Researcher: The target is the phosphocarrier protein HPr from Vallitalea: MLMKSFIIRAETGLHARPATLFINKSKEFSSEIKVIKNKKEADGKKFLQVLSLGVLKDDLIYLKINGNDEKEAMSALEKLIINNFAV

The starting binder is an antibody Fv: VH: QVQLQQPGAELVQPGTSVRLSCKASGYNFNDLAVHWVKQRPGQGLEWIGEIFPLFDFVNYNEKFKTKATLTVDKSSSTAYMQLSSLTSEDSAVYYCTRRIHVVQMKDYWGQGTLVTVSA VL: DIQMTQSPASLSASVGETVTITCRASGNIGGYLAWYQQKQGKSPQLLVYNADNLADGVPSRFSGSESGTQYSLKINSLQPEDFGSYYCQHDYSYPYTFGSGTKLELK

Predicted structure:
Amino acid sequence: MLMKSFIIRAETGLHARPATLFINKSKEFSSEIKVIKNKKEADGKKFLQVLSLGVLKDDLIYLKINGNDEKEAMSALEKLIINNFAV
Amino acid sequence: QVQLQQPGAELVQPGTSVRLSCKASGYNFNDLAVHWVKQRPGQGLEWIGEIFPLFDFVNYNEKFKTKATLTVDKSSSTAYMQLSSLTSEDSAVYYCTRRIHVVQMKDYWGQGTLVTVSA
Amino acid sequence: DIQMTQSPASLSASVGETVTITCRASGNIGGYLAWYQQKQGKSPQLLVYNADNLADGVPSRFSGSESGTQYSLKINSLQPEDFGSYYCQHDYSYPYTFGSGTKLELK
């Protein structure tokens, strides 16, 4: 199980296109992916759950990833976040 | 003002354990991981691991997984690292540092604790 | 584990010179590379994160760059306070390995 923290810099936070890109990337992996803001968790593969976190620009989030491909999943999602969803 | 306070030195005997402390102030301790780094005299830096205080969750460098145990006390905003079965290889300066990905960061490091394992 | 091969191990330079330090990653690290400065007897301090972003308060004479798996730290017009040791570190995957370091000394 892996965990990392991130600041979201996208202007829309984790909504709209950034949220869609995040969900689609998460679904490429078999690992369980949780997105956490404060203590509220969302399944990173479920669009409405991620939106319900209300992640805005400059918010701190945590990714918690558990599974056989957890290293690859964390790396791919980290790349999206760090590149500000510019793929 | 962010500070990470570490004791300056620890003199310990081989085969024993030591618990190093890192007291944080000036930020919300639960928000950010605390990382631990080893530096042997005249040598480079080694990443030991990180702990997320909010979740009490630890990522270890496999090299240190049986040597180091990372814990936190949230009520005192203090991170701890216990080093077990001490040998001369463990004589080093140990730093704690606060870190986050994807931010324009002002980096904060403790002053380091010099651990000396007596021969 | 991803290894960071840092060069040179030591470097002598004069105030006002420009120097470049390099780190080569043994695999793809996606630009997730930091540079640290450590002065004698002090803690490391962050200079650059994500390959080319200056940390808060770092002078603009420092710059980072990326080309493939090679990462460079450039210091333009060296100042007396720039002498010390420099380390790269990746944070792409566990473990977060450091380069072996470069000691920058006054000529």
């Amino acid at each position: 199980m892996l965990m990392k923290s991130f600041i979201i810099r996208a202007e829309t936070g984790l909504h709209a296109r950034p949220a869609t890109l995040f969900i689609n990337k998460s679904k490429e992996f078999s690992s369980e992916i949780k997105v956490i803001k404060n203590k509220k968790e969302a399944d990173g593969k479920k669009f409405l759950q991620v939106l319900s976190l209300g992640v805005l620009k400059d918010d701190l989030i945590y990714l918690k990833i558990n599974g056989n491909d957890e290293k690859e999943a964390m790396s791919a999602l980290e790349k999206l976040i760090i590149n500000n969803f510019a793929v | 003002q962010v500070q990470l306070q570490q004791p300056g030195a620890e003199l310990v005997q081989p085969g024993t354990s030591v618990r190093l402390s890192c007291k944080a102030s000036g930020y919300n301790f639960n928000d950010l991981a605390v990382h631990w780094v080893k530096q042997r005299p005249g040598q480079g830096l080694e990443w030991i691991g990180e702990i997320f205080p909010l979740f009490d969750f630890v990522n270890y460098n496999e090299k240190f997984k049986t040597k180091a145990t990372l814990t936190v006390d949230k009520s005192s905003s203090t991170a701890y690292m216990q080093l077990s079965s001490l040998t001369s290889e463990d004589s080093a300066v140990y730093y704690c540092t606060r870190r986050i990905h994807v931010v324009q960061m002002k980096d904060y490091w403790g002053q380091g604790t010099l651990v000396t394992v007596s021969a | 584990d991803i290894q960071m091969t840092q060069s040179p191990a030591s470097l002598s330079a004069s105030v006002g010179e420009t120097v470049t330090i390099t780190c080569r990653a043994s695999g793809n690290i996606g630009g997730y590379l930091a540079w640290y400065q450590q002065k004698q007897g002090k803690s490391p301090q962050l200079l650059v994160y994500n390959a080319d972003n200056l940390a808060d308060g770092v002078p603009s004479r420092f710059s980072g760059s990326e080309s493939g798996t090679q990462y460079s730290l450039k210091i333009n017009s060296l100042q007396p306070e720039d002498f010390g040791s420099y380390y790269c570190q990746h944070d792409y995957s566990y473990p977060y390995t450091f380069g072996s370091g470069t000691k920058l000394e006054l000529k």

Where do they meet?

Modeller: Mainly along the target's first strand, Met1 to Ile7, with nearby strand residues Ile36, Leu60 and Tyr62 and a helical face bearing Glu78 and Ile82. These structures are computed, not measured, and each swap's effect is deduced from how a prediction model rates the interface. Binder residues carry HC or LC, for heavy or light chain, and are numbered sequentially along each. Unlabelled residues are the target's.

Researcher: What happens with HC Phe55 to Lys, in CDR-H2?

Modeller: The mutant scores far below the starting design and is dropped. The ring lies against Met3, Ile36 and Tyr62, whereas lysine yields no reliable model of the complex. A charge is probably costly on so hydrophobic a patch.

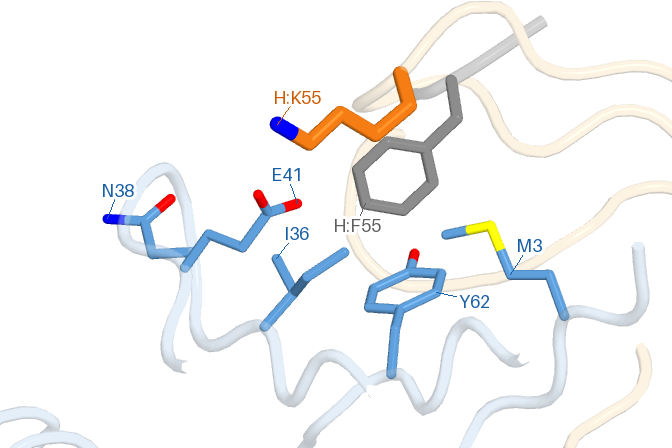
HC Phe55 to Lys near Met3, Ile36 and Tyr62, with the old side chain gray, the new one orange and target residues blue. The close-ups each come from a single predicted structure, whose polar contacts are dashed; the text goes by what most predictions agree on, which may be fewer bonds.

Researcher: And HC Phe52 to Thr, in the same loop?

Modeller: It is predicted to bind much worse, so the start remains the working design. Phenylalanine covers Met3 and Tyr62, and with threonine the binder's placement becomes uncertain. A short, polar side chain presumably cannot fill that space.

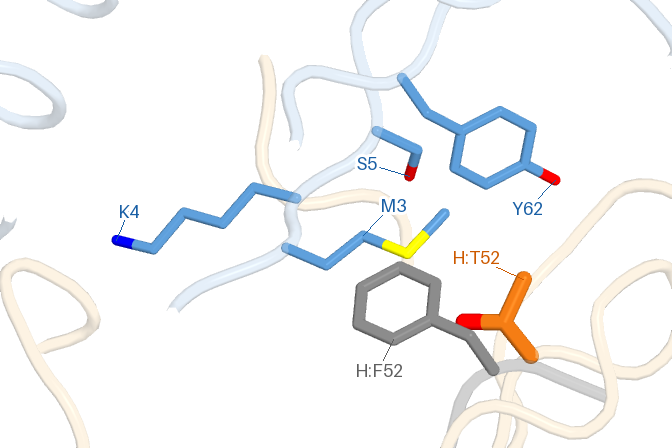
HC Phe52 to Thr, with Met3, Lys4, Ser5 and Tyr62.

Researcher: What about HC Val102 to Thr, in CDR-H3?

Modeller: It scores about level and is not kept. Threonine is shaped much like valine, preserves its contacts with Phe6 and Ile82, and adds a hydrogen bond to the Ile7 backbone. That bond may only repay the cost of taking a hydroxyl out of water.

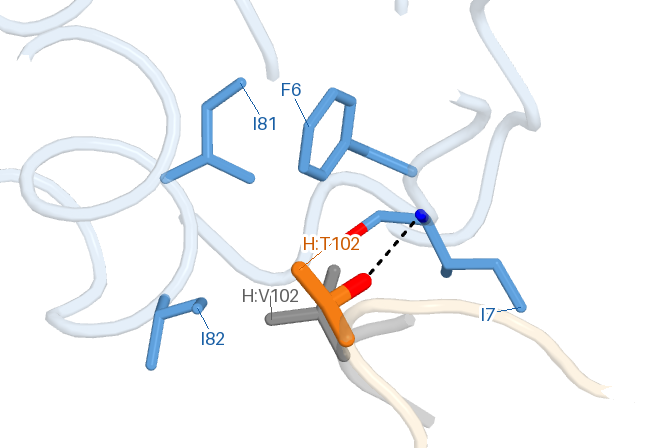
HC Val102 to Thr, with Phe6, Ile7 and Ile82.

Researcher: How does HC Phe52 to Trp fare?

Modeller: It comes out ahead in the prediction and becomes the working design. The larger ring still covers Met3 and Tyr62 and now reaches Lys4 and Ser5, while HC Leu54 also meets Tyr62. Together with the threonine result, this suggests the position rewards a broad aromatic surface.

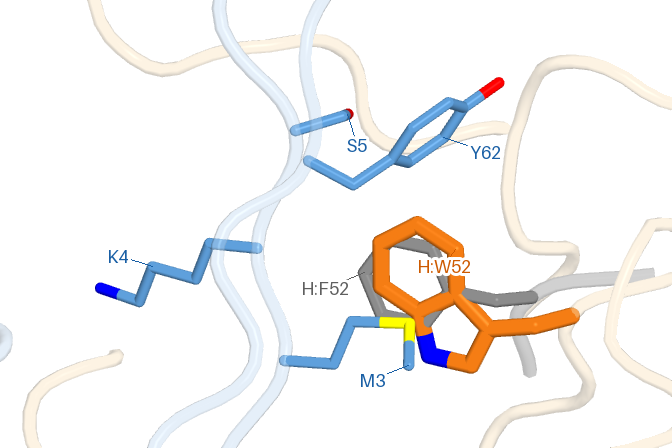
HC Phe52 to Trp, with Met3, Lys4, Ser5 and Tyr62.

Researcher: What of LC Tyr96 to Trp, in CDR-L3?

Modeller: The prediction is essentially unchanged, and tyrosine stays. It only grazes Lys4, and tryptophan makes no lasting contact. A few contacts appear elsewhere, including a hydrogen bond from LC Tyr94 to the Met3 backbone, but the extra bulk seems to find nothing to cover.

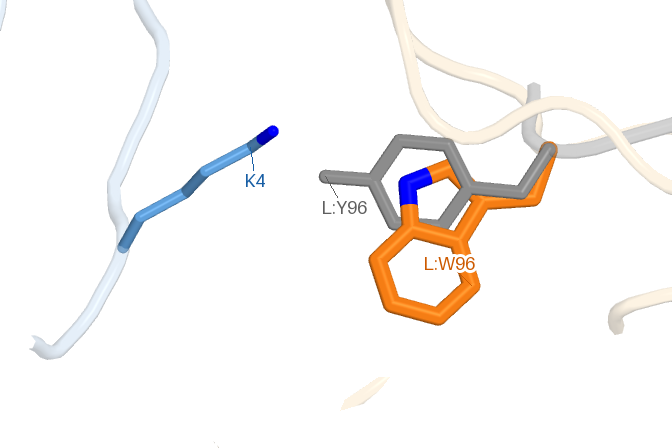
LC Tyr96 to Trp, with Lys4.

Researcher: And HC Phe55 to Ile?

Modeller: This mutant scores on a par with the working design, which keeps phenylalanine. Isoleucine retains Met3 and Tyr62 but loses Ile36, while HC Asn30, HC Leu32 and HC Leu54 pick up contacts. Given the lysine result, hydrophobic character appears to matter more here than the ring itself.

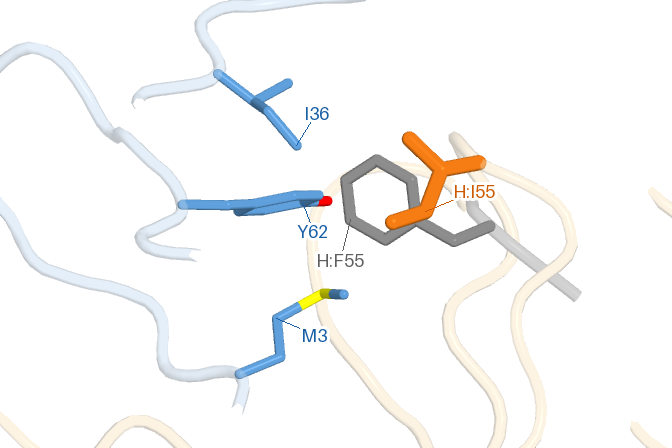
HC Phe55 to Ile, with Met3, Ile36 and Tyr62.

Researcher: What does LC Ser93 to Arg do, in CDR-L3?

Modeller: It comes out behind in the prediction and is discarded. Serine rests against Lys71 on the helix. Arginine does too, but brings its positive charge close to the lysine's, so repulsion is a likely cause.

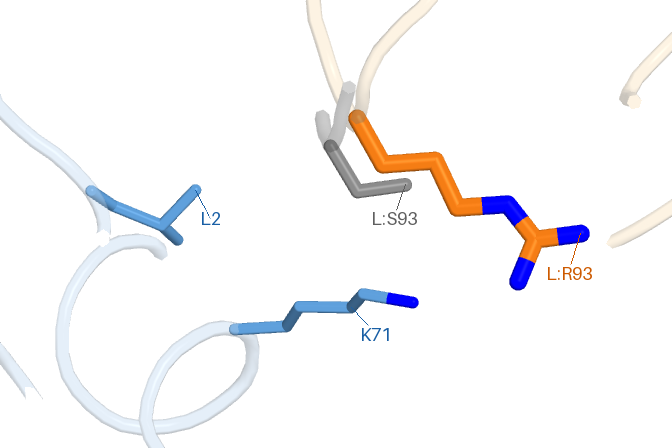
LC Ser93 to Arg, with Leu2 and Lys71.

Researcher: Suppose HC Val102 to Thr is paired with LC Asn53 to Arg, in CDR-L2?

Modeller: The pair scores above the working design, and both swaps are carried forward. LC Asn53 has no stable contact, but arginine is long enough to lie against Ile82 and hydrogen-bond to its backbone and to Asn83. HC Thr102 gives up valine's Phe6 contact and only brushes Ile7, Arg9 and Ile82, while HC His101 gains a backbone hydrogen bond with Ile7. Threonine alone was neutral earlier, which hints at arginine, but that was before HC Trp52 and arginine is untested alone.

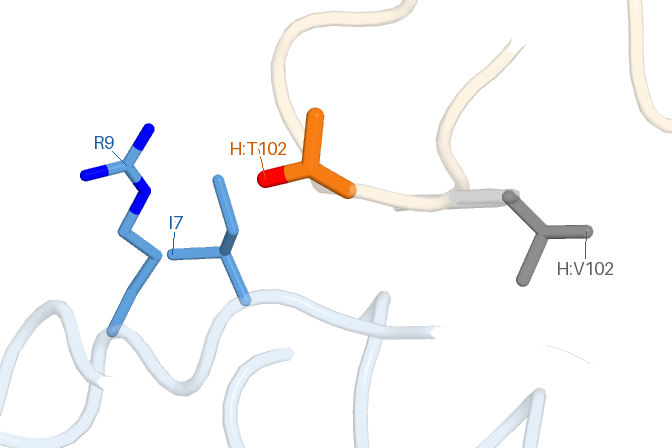
HC Val102 to Thr, with Ile7 and Arg9, the old binder overlaid on the new pose.

Researcher: How about LC Ser93 to Gly?

Modeller: It is predicted to bind better and joins the working design. Serine's contact with Lys71 shrinks to a light touch on Lys71 and Leu2, and neighbouring LC Tyr92 now meets Ser75. Losing the side chain may let the loop settle against the helix, which would also fit arginine's result.

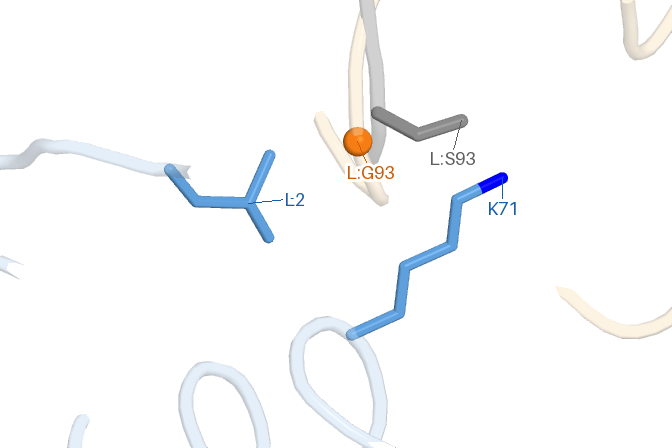
LC Ser93 to Gly, with Leu2 and Lys71.

Researcher: And LC Gly30 to Asp, in CDR-L1?

Modeller: This mutant comes out ahead in the prediction and is adopted. Glycine makes no consistent contact. Aspartate forms a salt bridge and a backbone-mediated hydrogen bond with Lys79, plus a hydrogen bond to Ser75, and LC Tyr32 also gains Lys79. An acid plausibly suits this polar, positively charged part of the helix.

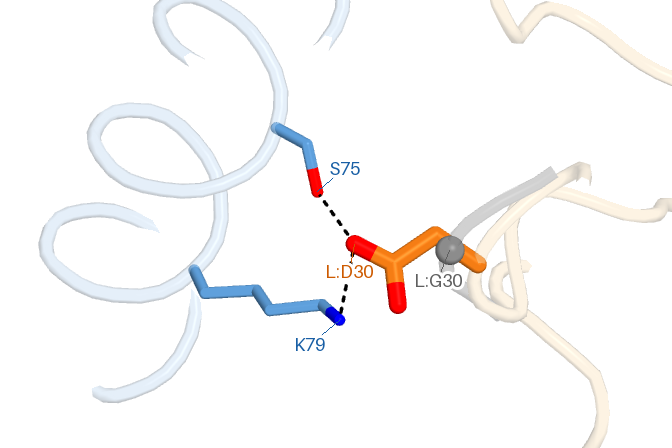
LC Gly30 to Asp, with Ser75 and Lys79.

Researcher: What if HC Asn30 to Gln, HC Leu32 to Ile, HC Val103 to Leu and LC Tyr92 to Asp go in together?

Modeller: The combination scores below the working design, so none is kept. HC Gln30 skims Tyr62 just as asparagine does. HC Ile32 loses Leu60, and HC Leu103 keeps Arg9 but loses Ile82. LC Asp92 gives up Ser75, though it stays against Lys71 and gains a backbone hydrogen bond there. HC His101 also loses hydrogen bonds to Ile7 and Glu78. These losses may outweigh the scattered gains, but no single swap can be blamed.

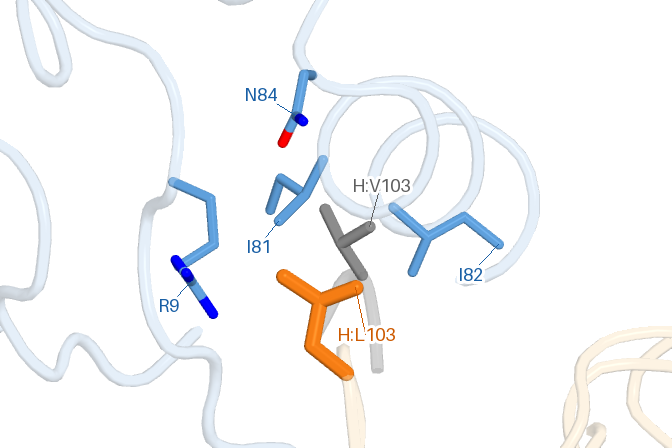
HC Val103 to Leu, with Arg9, Ile82 and Asn84.

Researcher: What about reverting HC Thr102 to Val and LC Arg53 to Asn?

Modeller: The mutant scores about the same, so threonine and arginine stay. The threonine's hydrogen bond to Arg9 goes, with valine only grazing Phe6 and Glu78. So do all the arginine's contacts and HC His101's backbone bonds to Ser5 and Ile7, while HC Phe57 gains Met3 and HC Gln104 gains Ile7. The contacts don't explain the tie. Perhaps the pair matters less once LC Gly93 and LC Asp30 are present.

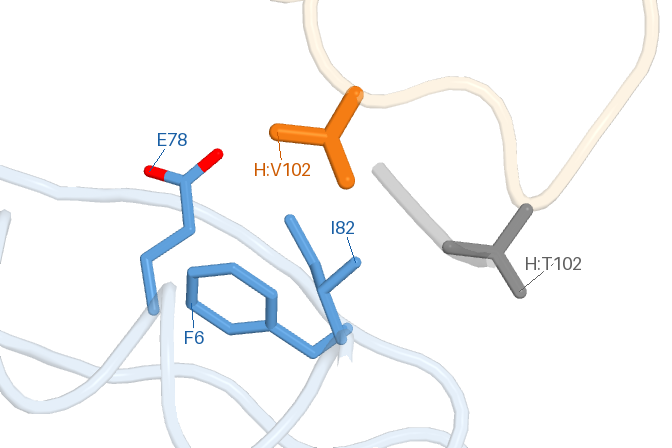
HC Thr102 to Val, with Phe6, Glu78 and Ile82, the old binder overlaid on the new pose.

Researcher: And HC Val103 to Thr, in CDR-H3?

Modeller: It makes no real difference to the prediction and is left out. Both side chains rest against Arg9 and Ile82, so this spot seems to accept a small branched residue with or without a hydroxyl.

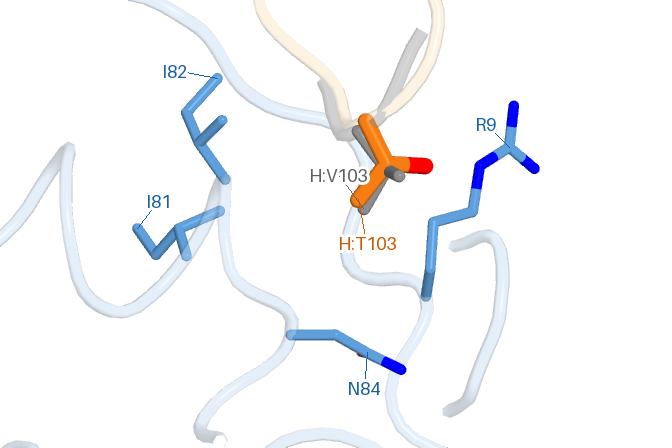
HC Val103 to Thr, with Arg9, Ile82 and Asn84.

Researcher: How do HC Leu32 to Ile, HC Phe57 to Ile, HC Val103 to Thr and LC Tyr32 to Ser fare together?

Modeller: This mutant is predicted to bind better and becomes the working design. HC Ile32 has only a faint hold on Leu60, HC Ile57 meets Met3 instead of Met1, and HC Thr103 adds Asn84. LC Ser32 just brushes Ser75, giving up tyrosine's hydrogen bonds there and its contacts with Glu78 and Lys79. Meanwhile HC His101 settles against Glu78, LC Asp30 against Ser75, and HC Ile100 trades Leu60 for Phe6. Smaller side chains may allow a closer fit, but the credit cannot be divided, and HC Thr103 alone was neutral.

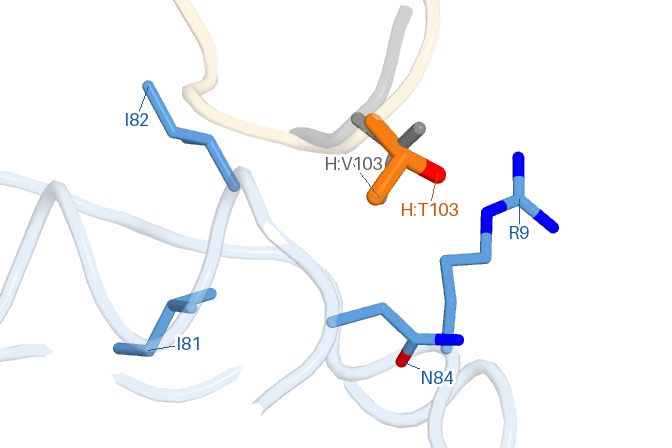
HC Val103 to Thr in the combined mutant, with Arg9, Ile82 and Asn84.

Researcher: What does HC His101 to Ile do, in CDR-H3?

Modeller: It scores level with the working design, and histidine stays. Isoleucine keeps the contacts with Lys4, Phe6 and Glu78, losing the hydrogen bond to Glu78 but gaining Ile82. Both residues hydrogen-bond backbone to backbone with Ser5 and Ile7, which may matter more than the side chain.

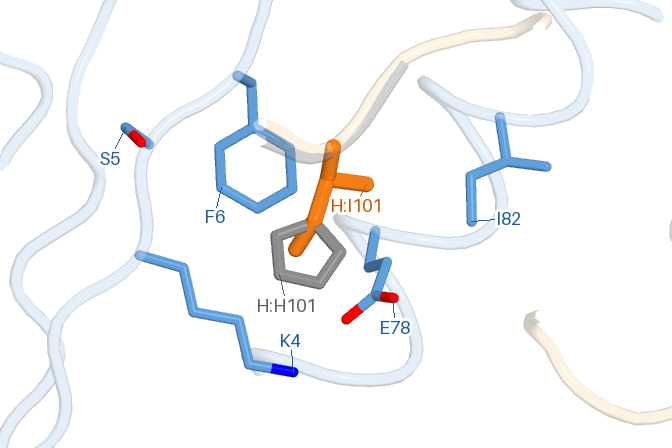
HC His101 to Ile, with Lys4, Ser5, Phe6, Glu78 and Ile82.

Researcher: Which design is best overall?

Modeller: The working design, which scores far above the start and has a confidently modelled interface. It carries HC Ile32, HC Trp52, HC Ile57, HC Thr102 and HC Thr103, with LC Asp30, LC Ser32, LC Arg53 and LC Gly93.

Its sequence is: VH: QVQLQQPGAELVQPGTSVRLSCKASGYNFNDIAVHWVKQRPGQGLEWIGEIWPLFDIVNYNEKFKTKATLTVDKSSSTAYMQLSSLTSEDSAVYYCTRRIHTTQMKDYWGQGTLVTVSA VL: DIQMTQSPASLSASVGETVTITCRASGNIDGSLAWYQQKQGKSPQLLVYNADRLADGVPSRFSGSESGTQYSLKINSLQPEDFGSYYCQHDYGYPYTFGSGTKLELK

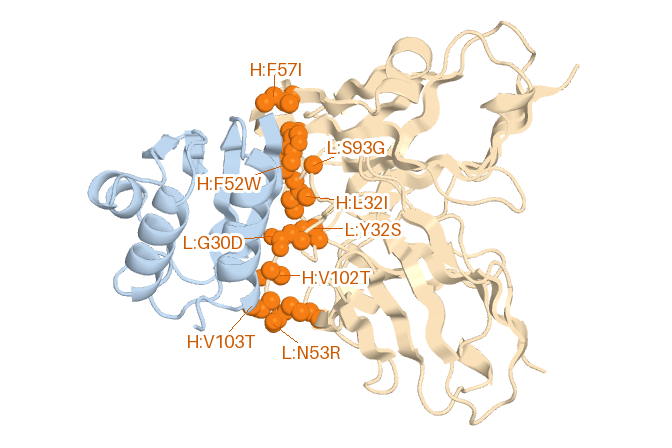
The final complex, with the target pale blue, the binder pale orange and side chains that differ from the start as orange spheres.

Researcher: So what does this target want from a binder?

Modeller: The predictions favor hydrophobic cover over Met3 and Tyr62, from a large aromatic at HC 52 and a nonpolar residue at HC 55. Along the first strand, the modelled interface uses backbone bonds from HC 101 to Ser5 and Ile7, and a salt bridge from LC Asp91 to Lys4. Side chains at HC 101 to 103 have some latitude.

On the helix, the predictions favor an acid at LC 30 facing Lys79, and glycine at LC 93. LC Arg53 reaches Ile82 and Asn83 but appears dispensable in later designs. The swaps to avoid are a small polar residue at HC 52, lysine at HC 55, and a bulky positive residue beside Lys71.